Target, Type II toxin-antitoxin system VapC family toxin from Methanosarcinales: MILLDNTALSAFAHIDRLDIPSKLFGETFISESVYYEGILKAKKSERVDRIINCIKEGLIKITAHITL

Starting antibody, heavy and light variable domains, each numbered sequentially: VH: QVQLLQGGAGLLKPSETLSLTCAVYGGDLLGSLWSWIRQPPGKGLEWIGEINDFGFKAYNPSLESRISISVDTSKNQVFLRVRFVTAADTAVYFCSGYYSDDDSPKLNQIWGQGTMVTVSS VL: DIVMTQSPLSLPVTPGEPASISCRSSQSLLNEYGENQLVWYLQKPGQAPHLLIYLASNLDSGVPGRFSGSGSGTDFTLKISRVEVEDVGVYYCMQSLQDPDTFGQGTKLEIK

Folding the sequences together gives this model.
């Protein structure tokens, strides 16, 4: 399992490869702060849509923990 | 469907504290972003600040010393407080939100109806 | 703060004719992914603003196809190919690249 930071989350979302972290490391998490910075502050975009879709399908999970 | 309903006092005296509410219906606050925007009569729009239901927030630096934005997830409500109001704070105050529907990844934007706030001289 | 400057501030139009609104930012609105963090709003009389265009050129759901957005970096344009009576109101551009979000002054579109 892995905790993605904003840079990694956004980079995988940009190239449409949010499948990679879960394939390599299993359960994939982002912190509540990364969700705010990477998704909500970015507002509408295809990149954000991809992240939201992965969260809704359970590929990425939001956690209050900063470290795993 | 998500709906935003605004409440709070609309007539204030100088130096009082403005308190506004924005009630969110028909949606999950988790992961949503809510904003306050104001518009003086006959003038343009000014962003006040934003908050999500995890408590992450940002304020317009021009107002930061006088404002607070908060969320109460148990009541599905977002709040704005503006301390030490003057006539310059007379405006229509809007709440606005970005959220996603259960069946779509797309963020949608919705606005409240606006609350007219008048600060008397 | 990023300053947003709109022109014209008043735009009288005959129905059926095109309209064009300019928005200029004091610095580039491109993010690191090549996306322009620029939105267009319409505020109809007596209403809250509503989103028309996001990322400079993408129409929001339900927005009529006669609306279009273009531009990149610091110069942006909203166009209406044929103005309808229901298009009256004040048009705002807004940047969301950095806090605080800032708006242009507004362009009042009205029927002459």
């Amino acid at each position: 399992m892995i905790l993605l930071d904003n840079t990694a989350l956004s980079a995988f979302a940009h190239i449409d490869r949010l499948d990679i972290p879960s394939k390599l490391f299993g359960e994939t998490f982002i912190s509540e702060s990364v969700y705010y910075e990477g998704i909500l502050k970015a507002k509408k975009s295809e990149r954000v849509d991809r992240i939201i879709n992965c969260i809704k399908e359970g590929l990425i999970k939001i956690t209050a923990h900063i470290t795993l | 469907q998500v709906q935003l309903l605004q409440g709070g006092a609309g007539l204030l005296k100088p130096s009082e504290t403005l308190s506004l509410t924005c009630a969110v219906y028909g949606g999950d606050l988790l992961g949503s972003l809510w904003s306050w925007i104001r518009q003086p009569p006959g003038k343009g729009l000014e962003w006040i600040g934003e908050i999500n239901d995890f408590g992450f927030k940002a304020y317009n630096p021009s107002l930061e010393s006088r404002i607070s934005i908060s969320v109460d997830t148990s009541k599905n409500q977002v709040f704005l407080r503006v301390r030490f109001v003057t006539a310059a704070d007379t405006a229509v105050y809007f709440c606005s939100g970005y959220y996603s529907d259960d069946d779509s990844p797309k963020l949608n934007q919705i606005w409240g109806q606006g609350t007219m706030v008048t600060v008397s001289s | 703060d990023i300053v947003m400057t709109q022109s014209p501030l008043s735009l009288p139009v005959t129905p059926g004719e095109p309209a064009s609104i300019s928005c200029r930012s004091s610095q580039s609105l491109l993010n690191e992914y090549g996306e322009n963090q620029l939105v267009w709003y319409l505020q109809k009389p007596g209403q809250a603003p509503h989103l028309l265009i996001y990322l400079a050129s993408n129409l929001d759901s339900g927005v009529p196809g006669r609306f279009s957005g273009s531009g990149s970096g610091t110069d942006f344009t909203l166009k209406i190919s044929r103005v309808e009576v229901e298009d009256v109101g004040v048009y705002y551009c807004m940047q969301s690249l950095q806090d605080p979000d800032t708006f242009g002054q507004g362009t009042k579109l009205e029927i002459k």

Every structure and every verdict on binding below was computed by a structure prediction model, and nothing was measured in an assay.

## Step 1: heavy N52S and light Y33Q

The first step placed two mutations in the parent sequence, here the starting antibody. Heavy N52S sat in CDR-H2, where Asn52 packed against the target's Tyr36 and Leu40. Light Y33Q sat in CDR-L1, where Tyr33 lay against the target's Ser10, His14 and Arg47.

In terms of binding the target, the pair presumably made the binder superior to the parent sequence, and both mutations were carried forward. Ser52 kept its contact with Tyr36 but lost the one with Leu40. Gln33 gave up Ser10 and His14, yet hydrogen-bonded to Arg47 while still packing on it. A polar side chain probably suits that charged arginine, though the step cannot show which mutation helped.

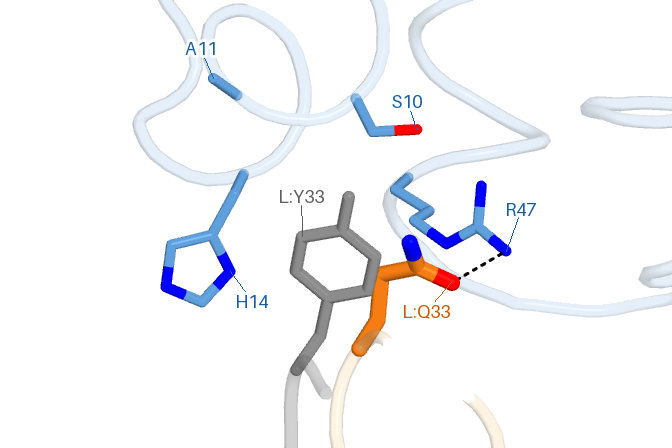
Close-up of light Y33Q, with the old side chain in gray, the new one in orange and the target's Ser10, Ala11, His14 and Arg47 in blue. Throughout, dashed lines are the polar contacts of just the one model drawn; the text goes by what most predictions agree on, which may be fewer bonds.

## Step 2: heavy S32V and heavy D53H

Heavy S32V, in CDR-H1, replaced a serine that only grazed the target's Tyr35 and Leu40. Heavy D53H, in CDR-H2, replaced an aspartate that packed on Tyr35 and hydrogen-bonded to it.

The two mutations may have rendered the binder, relative to the parent sequence, about equally potent at binding the target; neither was kept. Val32 made only a marginal contact with Leu40, and His53 had no lasting contact with the target. The loss of the Asp53 hydrogen bond would suggest a penalty, so the contacts do not explain why the prediction held level.

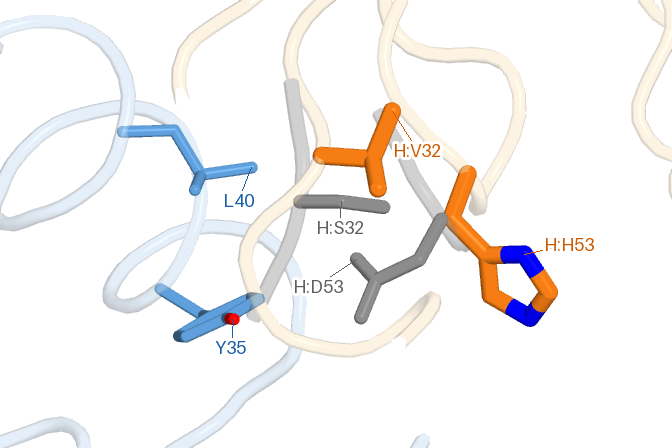
Close-up of heavy D53H and heavy S32V beside the target's Tyr35 and Leu40.

## Step 3: light D101E

Light Asp101, in CDR-L3, formed a salt bridge with the target's Lys43. The mutation D101E kept the negative charge and lengthened the side chain.

The D101E substitution was predicted to enhance affinity for the target, and it joined the parent sequence. Glu101 made the same salt bridge with Lys43. As this was the only mutation, the predicted gain belongs to it; the longer side chain may simply reach the lysine more comfortably.

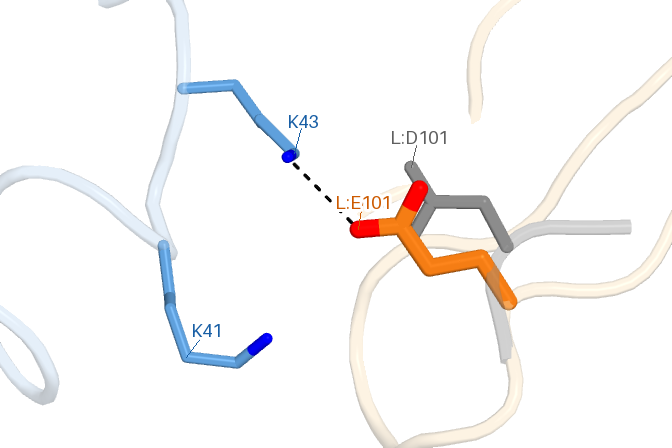
Close-up of light D101E with the target's Lys41 and Lys43.

## Step 4: heavy A58V

Heavy Ala58 sat at the edge of CDR-H2 and made only a faint contact with the target's Tyr36. A58V put a larger nonpolar side chain there.

In terms of binding the target, A58V presumably made the binder inferior to the parent sequence, so Ala58 stayed. Val58 did pack against Tyr36, and light Glu101 gained a salt bridge with Lys41. In exchange, heavy Ser52 lost its contact with Tyr36 and heavy Phe56 lost its contact with Glu32. The added bulk probably crowded its CDR-H2 neighbors.

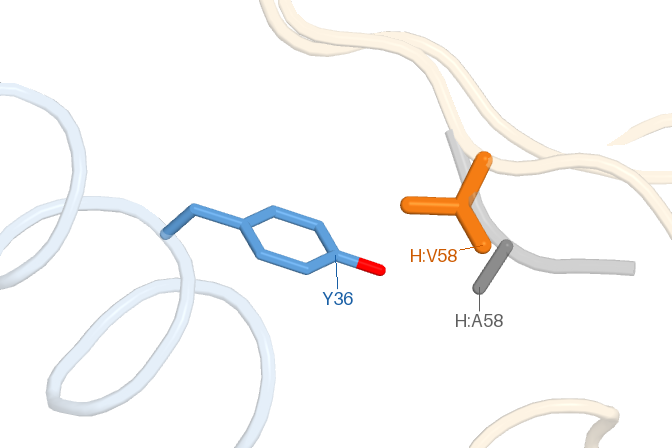
Close-up of heavy A58V with the target's Tyr36.

## Step 5: heavy S32P

This step returned to heavy Ser32 in CDR-H1, still only grazing the target's Tyr35 and Leu40, and tried proline.

S32P may have rendered the binder, relative to the parent sequence, about equally potent at binding the target, and it was not adopted. Pro32 packed on Leu40, a reasonable match between nonpolar groups. Elsewhere, heavy Leu30 lost its packing on Lys56, the backbone of heavy Gly31 lost its hydrogen bond to Tyr35, and heavy Tyr98 lost contact with Lys44. Gains and losses may have roughly cancelled.

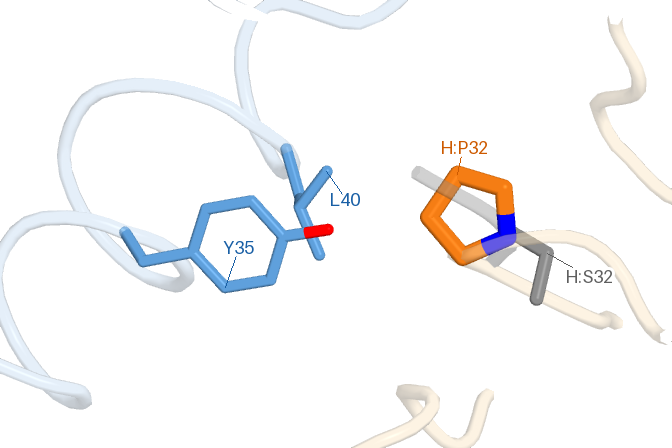
Close-up of heavy S32P with the target's Tyr35 and Leu40.

## Step 6: heavy D28S

Heavy Asp28, in CDR-H1, formed a salt bridge with the target's Lys56. D28S swapped the charged side chain for a small, neutral one.

The D28S substitution was predicted to be roughly neutral with respect to affinity for the target, and Asp28 was retained. Ser28 made no lasting contact, so the salt bridge was gone at little predicted cost. Other heavy-chain residues also reached Lys56, which may be why this one was dispensable.

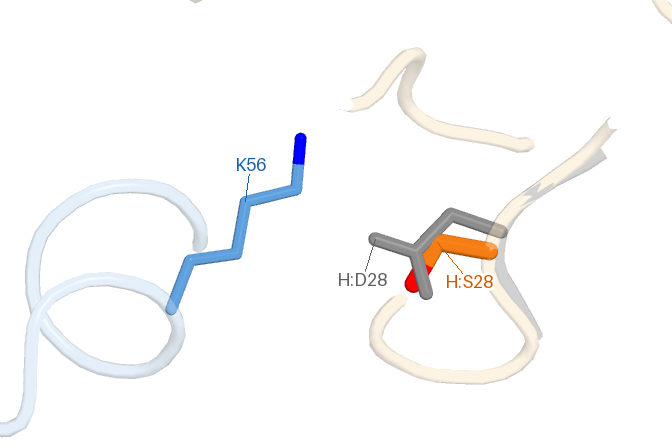
Close-up of heavy D28S with the target's Lys56.

## Step 7: light E35Y

Light Glu35, in CDR-L1, packed on the target's Arg47 and formed a salt bridge with it. E35Y replaced the negative charge with a neutral aromatic ring.

In terms of binding the target, E35Y presumably made the binder inferior to the parent sequence, and Glu35 stayed. Tyr35 of the light chain only brushed the target's His14. On the heavy chain, Asp53 lost its contacts with the target's Tyr35 and Leu30 lost its packing on Lys56, while Leu107 gained packing on Ile52. Losing the negative charge opposite Arg47 is the likeliest reason.

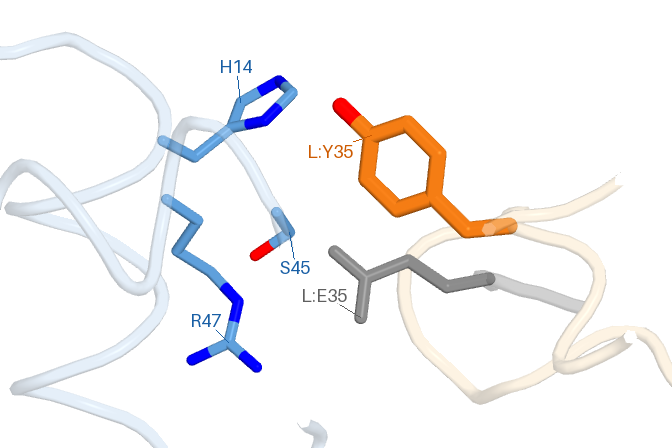
Close-up of light E35Y with the target's His14, Ser45 and Arg47.

## Step 8: heavy G31Y

Heavy Gly31, in CDR-H1, touched the target only through a backbone hydrogen bond to Tyr35. G31Y added a large aromatic side chain.

G31Y may have rendered the binder, relative to the parent sequence, more potent at binding the target, and it was carried forward. Tyr31 kept the backbone hydrogen bond and packed on the target's Tyr35, Ile55 and Lys56. Heavy Pro105 gained contacts with Asp49 and Ile52, and heavy Lys106 a salt bridge with Asp49, although heavy Glu50 lost its salt bridge with Lys43. The new ring probably covered nonpolar surface that glycine had left bare.

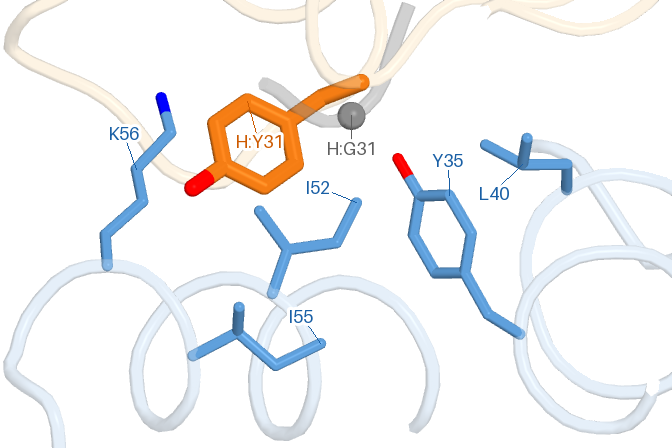
Close-up of heavy G31Y with the target's Tyr35, Leu40, Ile52, Ile55 and Lys56.

## Step 9: light E35D

Light Glu35 again faced the target's Arg47, with both packing and a salt bridge. E35D shortened the side chain but kept its charge.

The E35D substitution was predicted to be about neutral with respect to affinity for the target; the parent sequence kept Glu35. Asp35 had no lasting contact with the target, and heavy Lys106 lost its salt bridge with Asp49. A negative charge near Arg47 may still help without direct contact, which would fit both this result and the poorer prediction for tyrosine.

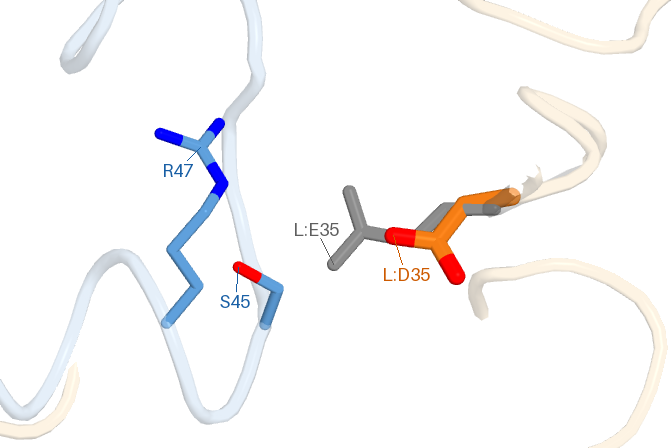
Close-up of light E35D with the target's Ser45 and Arg47.

## Step 10: heavy S52Y

Heavy Ser52, in CDR-H2, packed on the target's Tyr36. S52Y put a bulky aromatic residue in its place.

In terms of binding the target, S52Y presumably made the binder far inferior to the parent sequence, and it was dropped. Tyr52 touched both Tyr36 and Leu40, more than serine had. But heavy Tyr31 lost its backbone hydrogen bond to Tyr35 and its packing on Ile55, and heavy Leu33 lost Tyr36. The large side chain probably pushed better-placed neighbors aside.

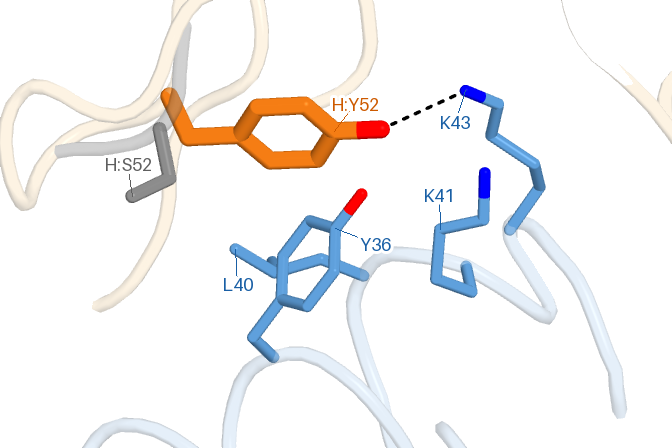
Close-up of heavy S52Y with the target's Tyr36, Leu40, Lys41 and Lys43.

## Step 11: heavy S32G, heavy F56Q and heavy N108G

Three heavy-chain mutations came together. S32G, in CDR-H1, removed a side chain that only grazed the target's Tyr35 and Leu40. F56Q, in CDR-H2, replaced a phenylalanine packed on Glu32, Ser33 and Tyr36. N108G, in CDR-H3, changed a residue with no lasting target contact.

Together they may have rendered the binder, relative to the parent sequence, more potent at binding the target, and all three were carried forward. The side chain of Gln56 hydrogen-bonded to the backbone of Glu32 and still packed on Tyr36. Gly32 barely met Leu40, and Gly108 met nothing. Heavy Glu50 regained its salt bridge with Lys43, while Tyr31 lost its backbone hydrogen bond. Glutamine's polarity may have helped, but this step does not separate the three.

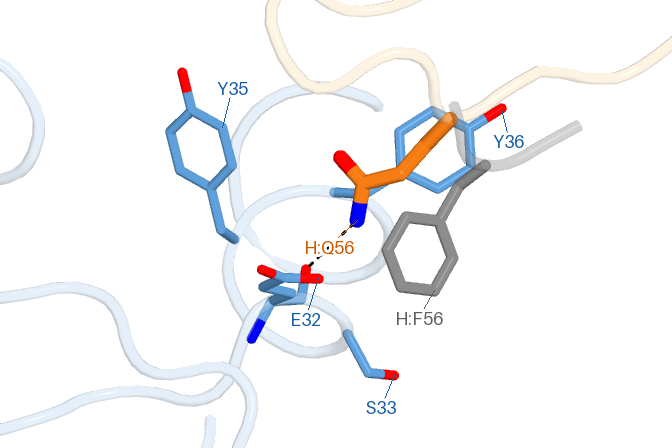
Close-up of heavy F56Q with the target's Glu32, Ser33, Tyr35 and Tyr36.

## Step 12: heavy Q56I

Heavy Gln56 now hydrogen-bonded to the backbone of the target's Glu32 and packed on Tyr36. Q56I made the side chain purely nonpolar.

The Q56I substitution was predicted to reduce affinity for the target, and Gln56 stayed. Ile56 still packed on Tyr36 but could not make the hydrogen bond. Light Glu101 gained a salt bridge with Lys41, evidently without making up the difference. With one mutation in play, the lost hydrogen bond is the likely reason.

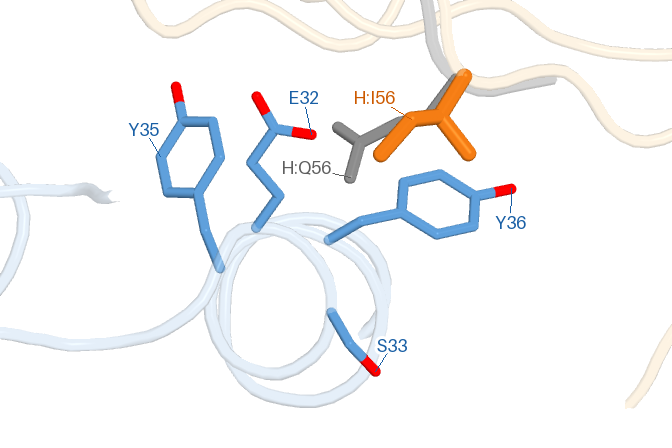
Close-up of heavy Q56I with the target's Glu32, Ser33, Tyr35 and Tyr36.

## Step 13: heavy Q56F, heavy K57W and light E35Y

Heavy Q56F again replaced the glutamine bound to the backbone of Glu32 and packed on Tyr36. Heavy K57W, also in CDR-H2, changed a lysine that barely met Tyr36. Light E35Y removed the glutamate paired with Arg47.

In terms of binding the target, the trio presumably made the binder far inferior to the parent sequence, and none was kept. Phe56 packed on Glu32, Ser33 and Tyr36, Trp57 still barely met Tyr36, and light Tyr35 found no lasting contact. The loss of two polar interactions, at Glu32 and Arg47, probably contributed, but the shares cannot be divided.

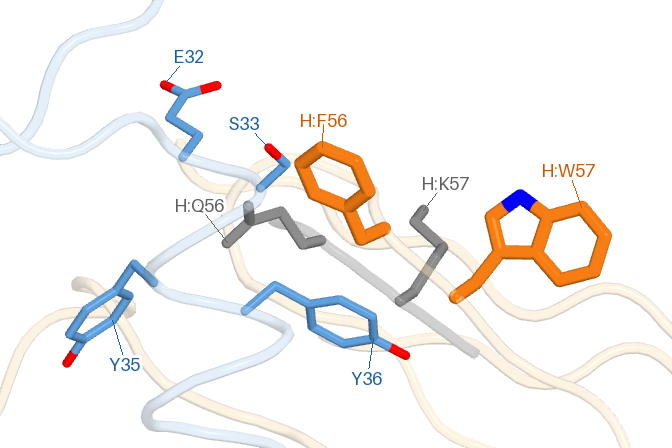
Close-up of heavy Q56F and heavy K57W with the target's Glu32, Ser33, Tyr35 and Tyr36.

## Step 14: heavy S52R, heavy F54V and light S96I

Heavy Ser52 lightly touched the target's Tyr36 and Leu40, and S52R made it long and positively charged. Heavy F54V trimmed a CDR-H2 phenylalanine packed on Glu32, Tyr35 and Ile62. Light S96I altered a CDR-L3 serine packed on Lys43.

The three mutations may have rendered the binder, relative to the parent sequence, far less potent at binding the target, and all were discarded. The model could not place this variant on the target with confidence, so there are no new contacts to interpret. Arginine's size and its charge near a lysine-rich surface may have hurt, but the blame cannot be assigned.

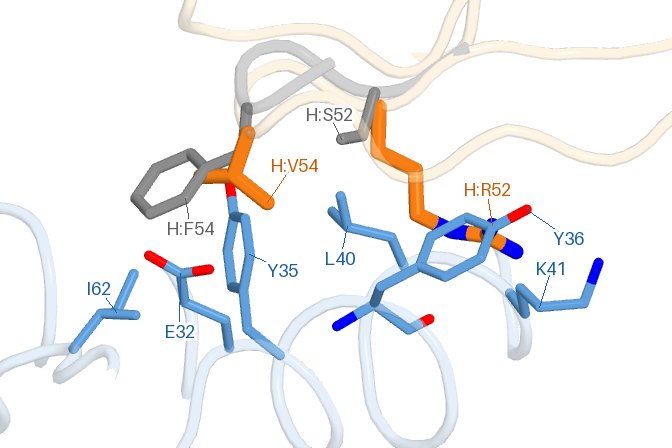
Heavy F54V and heavy S52R, laid onto the earlier design's pose, with the target's Glu32, Tyr35, Tyr36, Leu40, Lys41 and Ile62.

## Step 15: heavy L33S, heavy P105K and heavy L107N

Heavy Leu33, in CDR-H1, packed on the target's Tyr36, Leu40 and Lys43. In CDR-H3, Pro105 made a backbone hydrogen bond to Asn53, and Leu107 made backbone hydrogen bonds to Lys44 and Asp49. L33S, P105K and L107N made all three positions polar or charged.

The combined substitution was predicted to reduce affinity for the target greatly, and the parent sequence stood. Once more the predicted complex was too uncertain to read contacts from. Losing nonpolar side chains, Leu33 above all given its packing, may be part of the reason, but no single mutation was isolated.

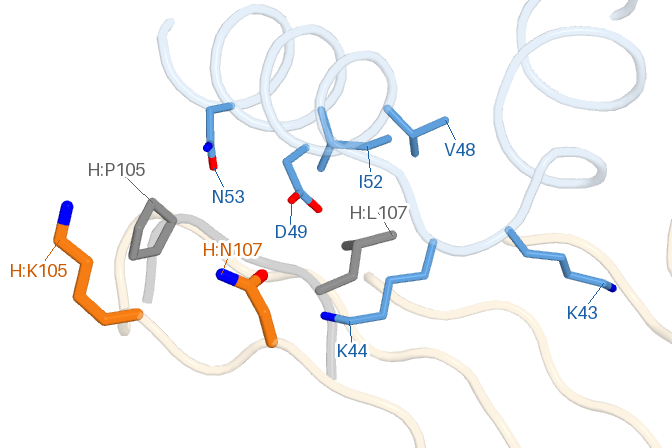
Heavy L107N and heavy P105K, laid onto the earlier design's pose, with the target's Lys43, Lys44, Val48, Asp49, Ile52 and Asn53.

## Step 16: heavy Q56R, heavy Y98F and light Q37G

Heavy Q56R changed the glutamine that held the backbone of Glu32 and packed on Tyr36. Heavy Y98F, in CDR-H3, altered a tyrosine packed on Lys43 and Lys44. Light Q37G, in CDR-L1, removed a side chain that packed on Ala42 and hydrogen-bonded to its backbone.

In terms of binding the target, the set presumably made the binder far inferior to the parent sequence, and it was rejected. Arg56 packed on Tyr36 and gained a salt bridge with Glu37, Phe98 kept both lysine contacts, and Gly37 made none. Light Asp60 also lost its salt bridge with Lys44. The missing hydrogen bonds to Glu32 and Ala42 probably mattered, in unknown proportion.

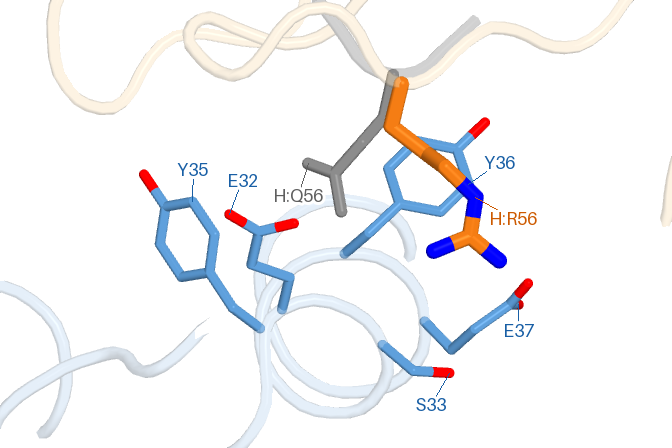
Close-up of heavy Q56R with the target's Glu32, Ser33, Tyr35, Tyr36 and Glu37.

## Step 17: light D60P

Light Asp60, in CDR-L2, formed a salt bridge with the target's Lys44. D60P removed the charge.

D60P may have rendered the binder, relative to the parent sequence, about equally potent at binding the target, and Asp60 was retained. Pro60 had no lasting contact. Other binder residues still reached Lys44, which may explain why this salt bridge was not missed.

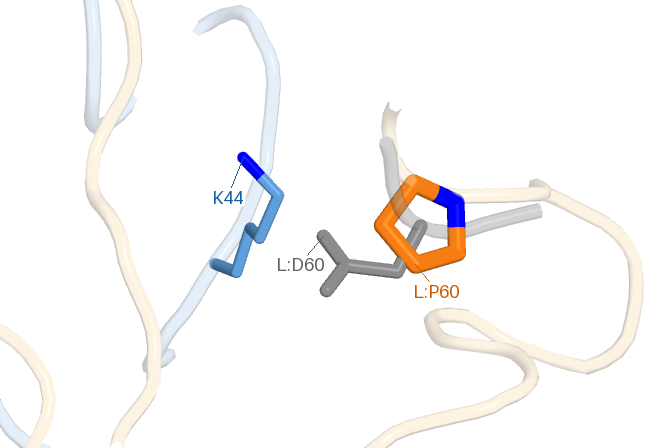
Close-up of light D60P with the target's Lys44.

## The final design

The overall best was the parent sequence formed at step 11. It carries heavy G31Y, S32G, N52S, F56Q and N108G with light Y33Q and D101E, and is predicted to bind far better than the starting antibody.

Final antibody, heavy and light variable domains: VH: QVQLLQGGAGLLKPSETLSLTCAVYGGDLLYGLWSWIRQPPGKGLEWIGEISDFGQKAYNPSLESRISISVDTSKNQVFLRVRFVTAADTAVYFCSGYYSDDDSPKLGQIWGQGTMVTVSS VL: DIVMTQSPLSLPVTPGEPASISCRSSQSLLNEQGENQLVWYLQKPGQAPHLLIYLASNLDSGVPGRFSGSGSGTDFTLKISRVEVEDVGVYYCMQSLQDPETFGQGTKLEIK

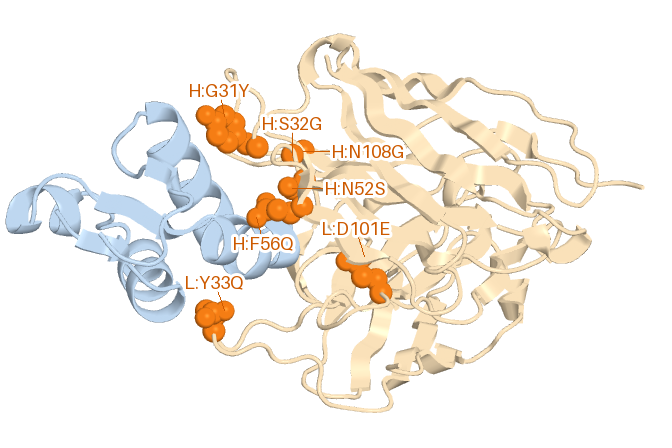
The whole final complex, with the target in pale blue, the binder in pale orange and the side chains that differ from the start as orange spheres.

## What this target wants from a binder

The predictions favor a heavy chain that covers the target's Tyr35, Tyr36, Leu40, Ile52 and Ile55. Position 31 wants a large aromatic: tyrosine gained there on its own. Leu33 and Phe54 supply nonpolar packing, though each was tested only in a group. Position 52 wants a small residue, since tyrosine alone was far worse. Position 56 wants glutamine, able to hydrogen-bond to the backbone of Glu32 while packing on Tyr36; isoleucine alone was worse, and phenylalanine and arginine fared badly in company. Ala58 should stay small. Position 32 seems tolerant.

The light chain faces a basic patch of Lys41, Lys43, Lys44 and Arg47, where negative charge fits. Glutamate at 101 improved on aspartate. Position 35 favors an acid, with glutamate and aspartate about equal and tyrosine worse. Gln33 and Gln37 offer polar contacts, but neither was tested alone.

Not every salt bridge counts: losing heavy Asp28 or light Asp60 cost little in the predictions. What to avoid is bulk at heavy 52 or 58, loss of the hydrogen bond at heavy 56, and loss of the acid at light 35. A new contact is a poor trade when it disturbs the neighbors.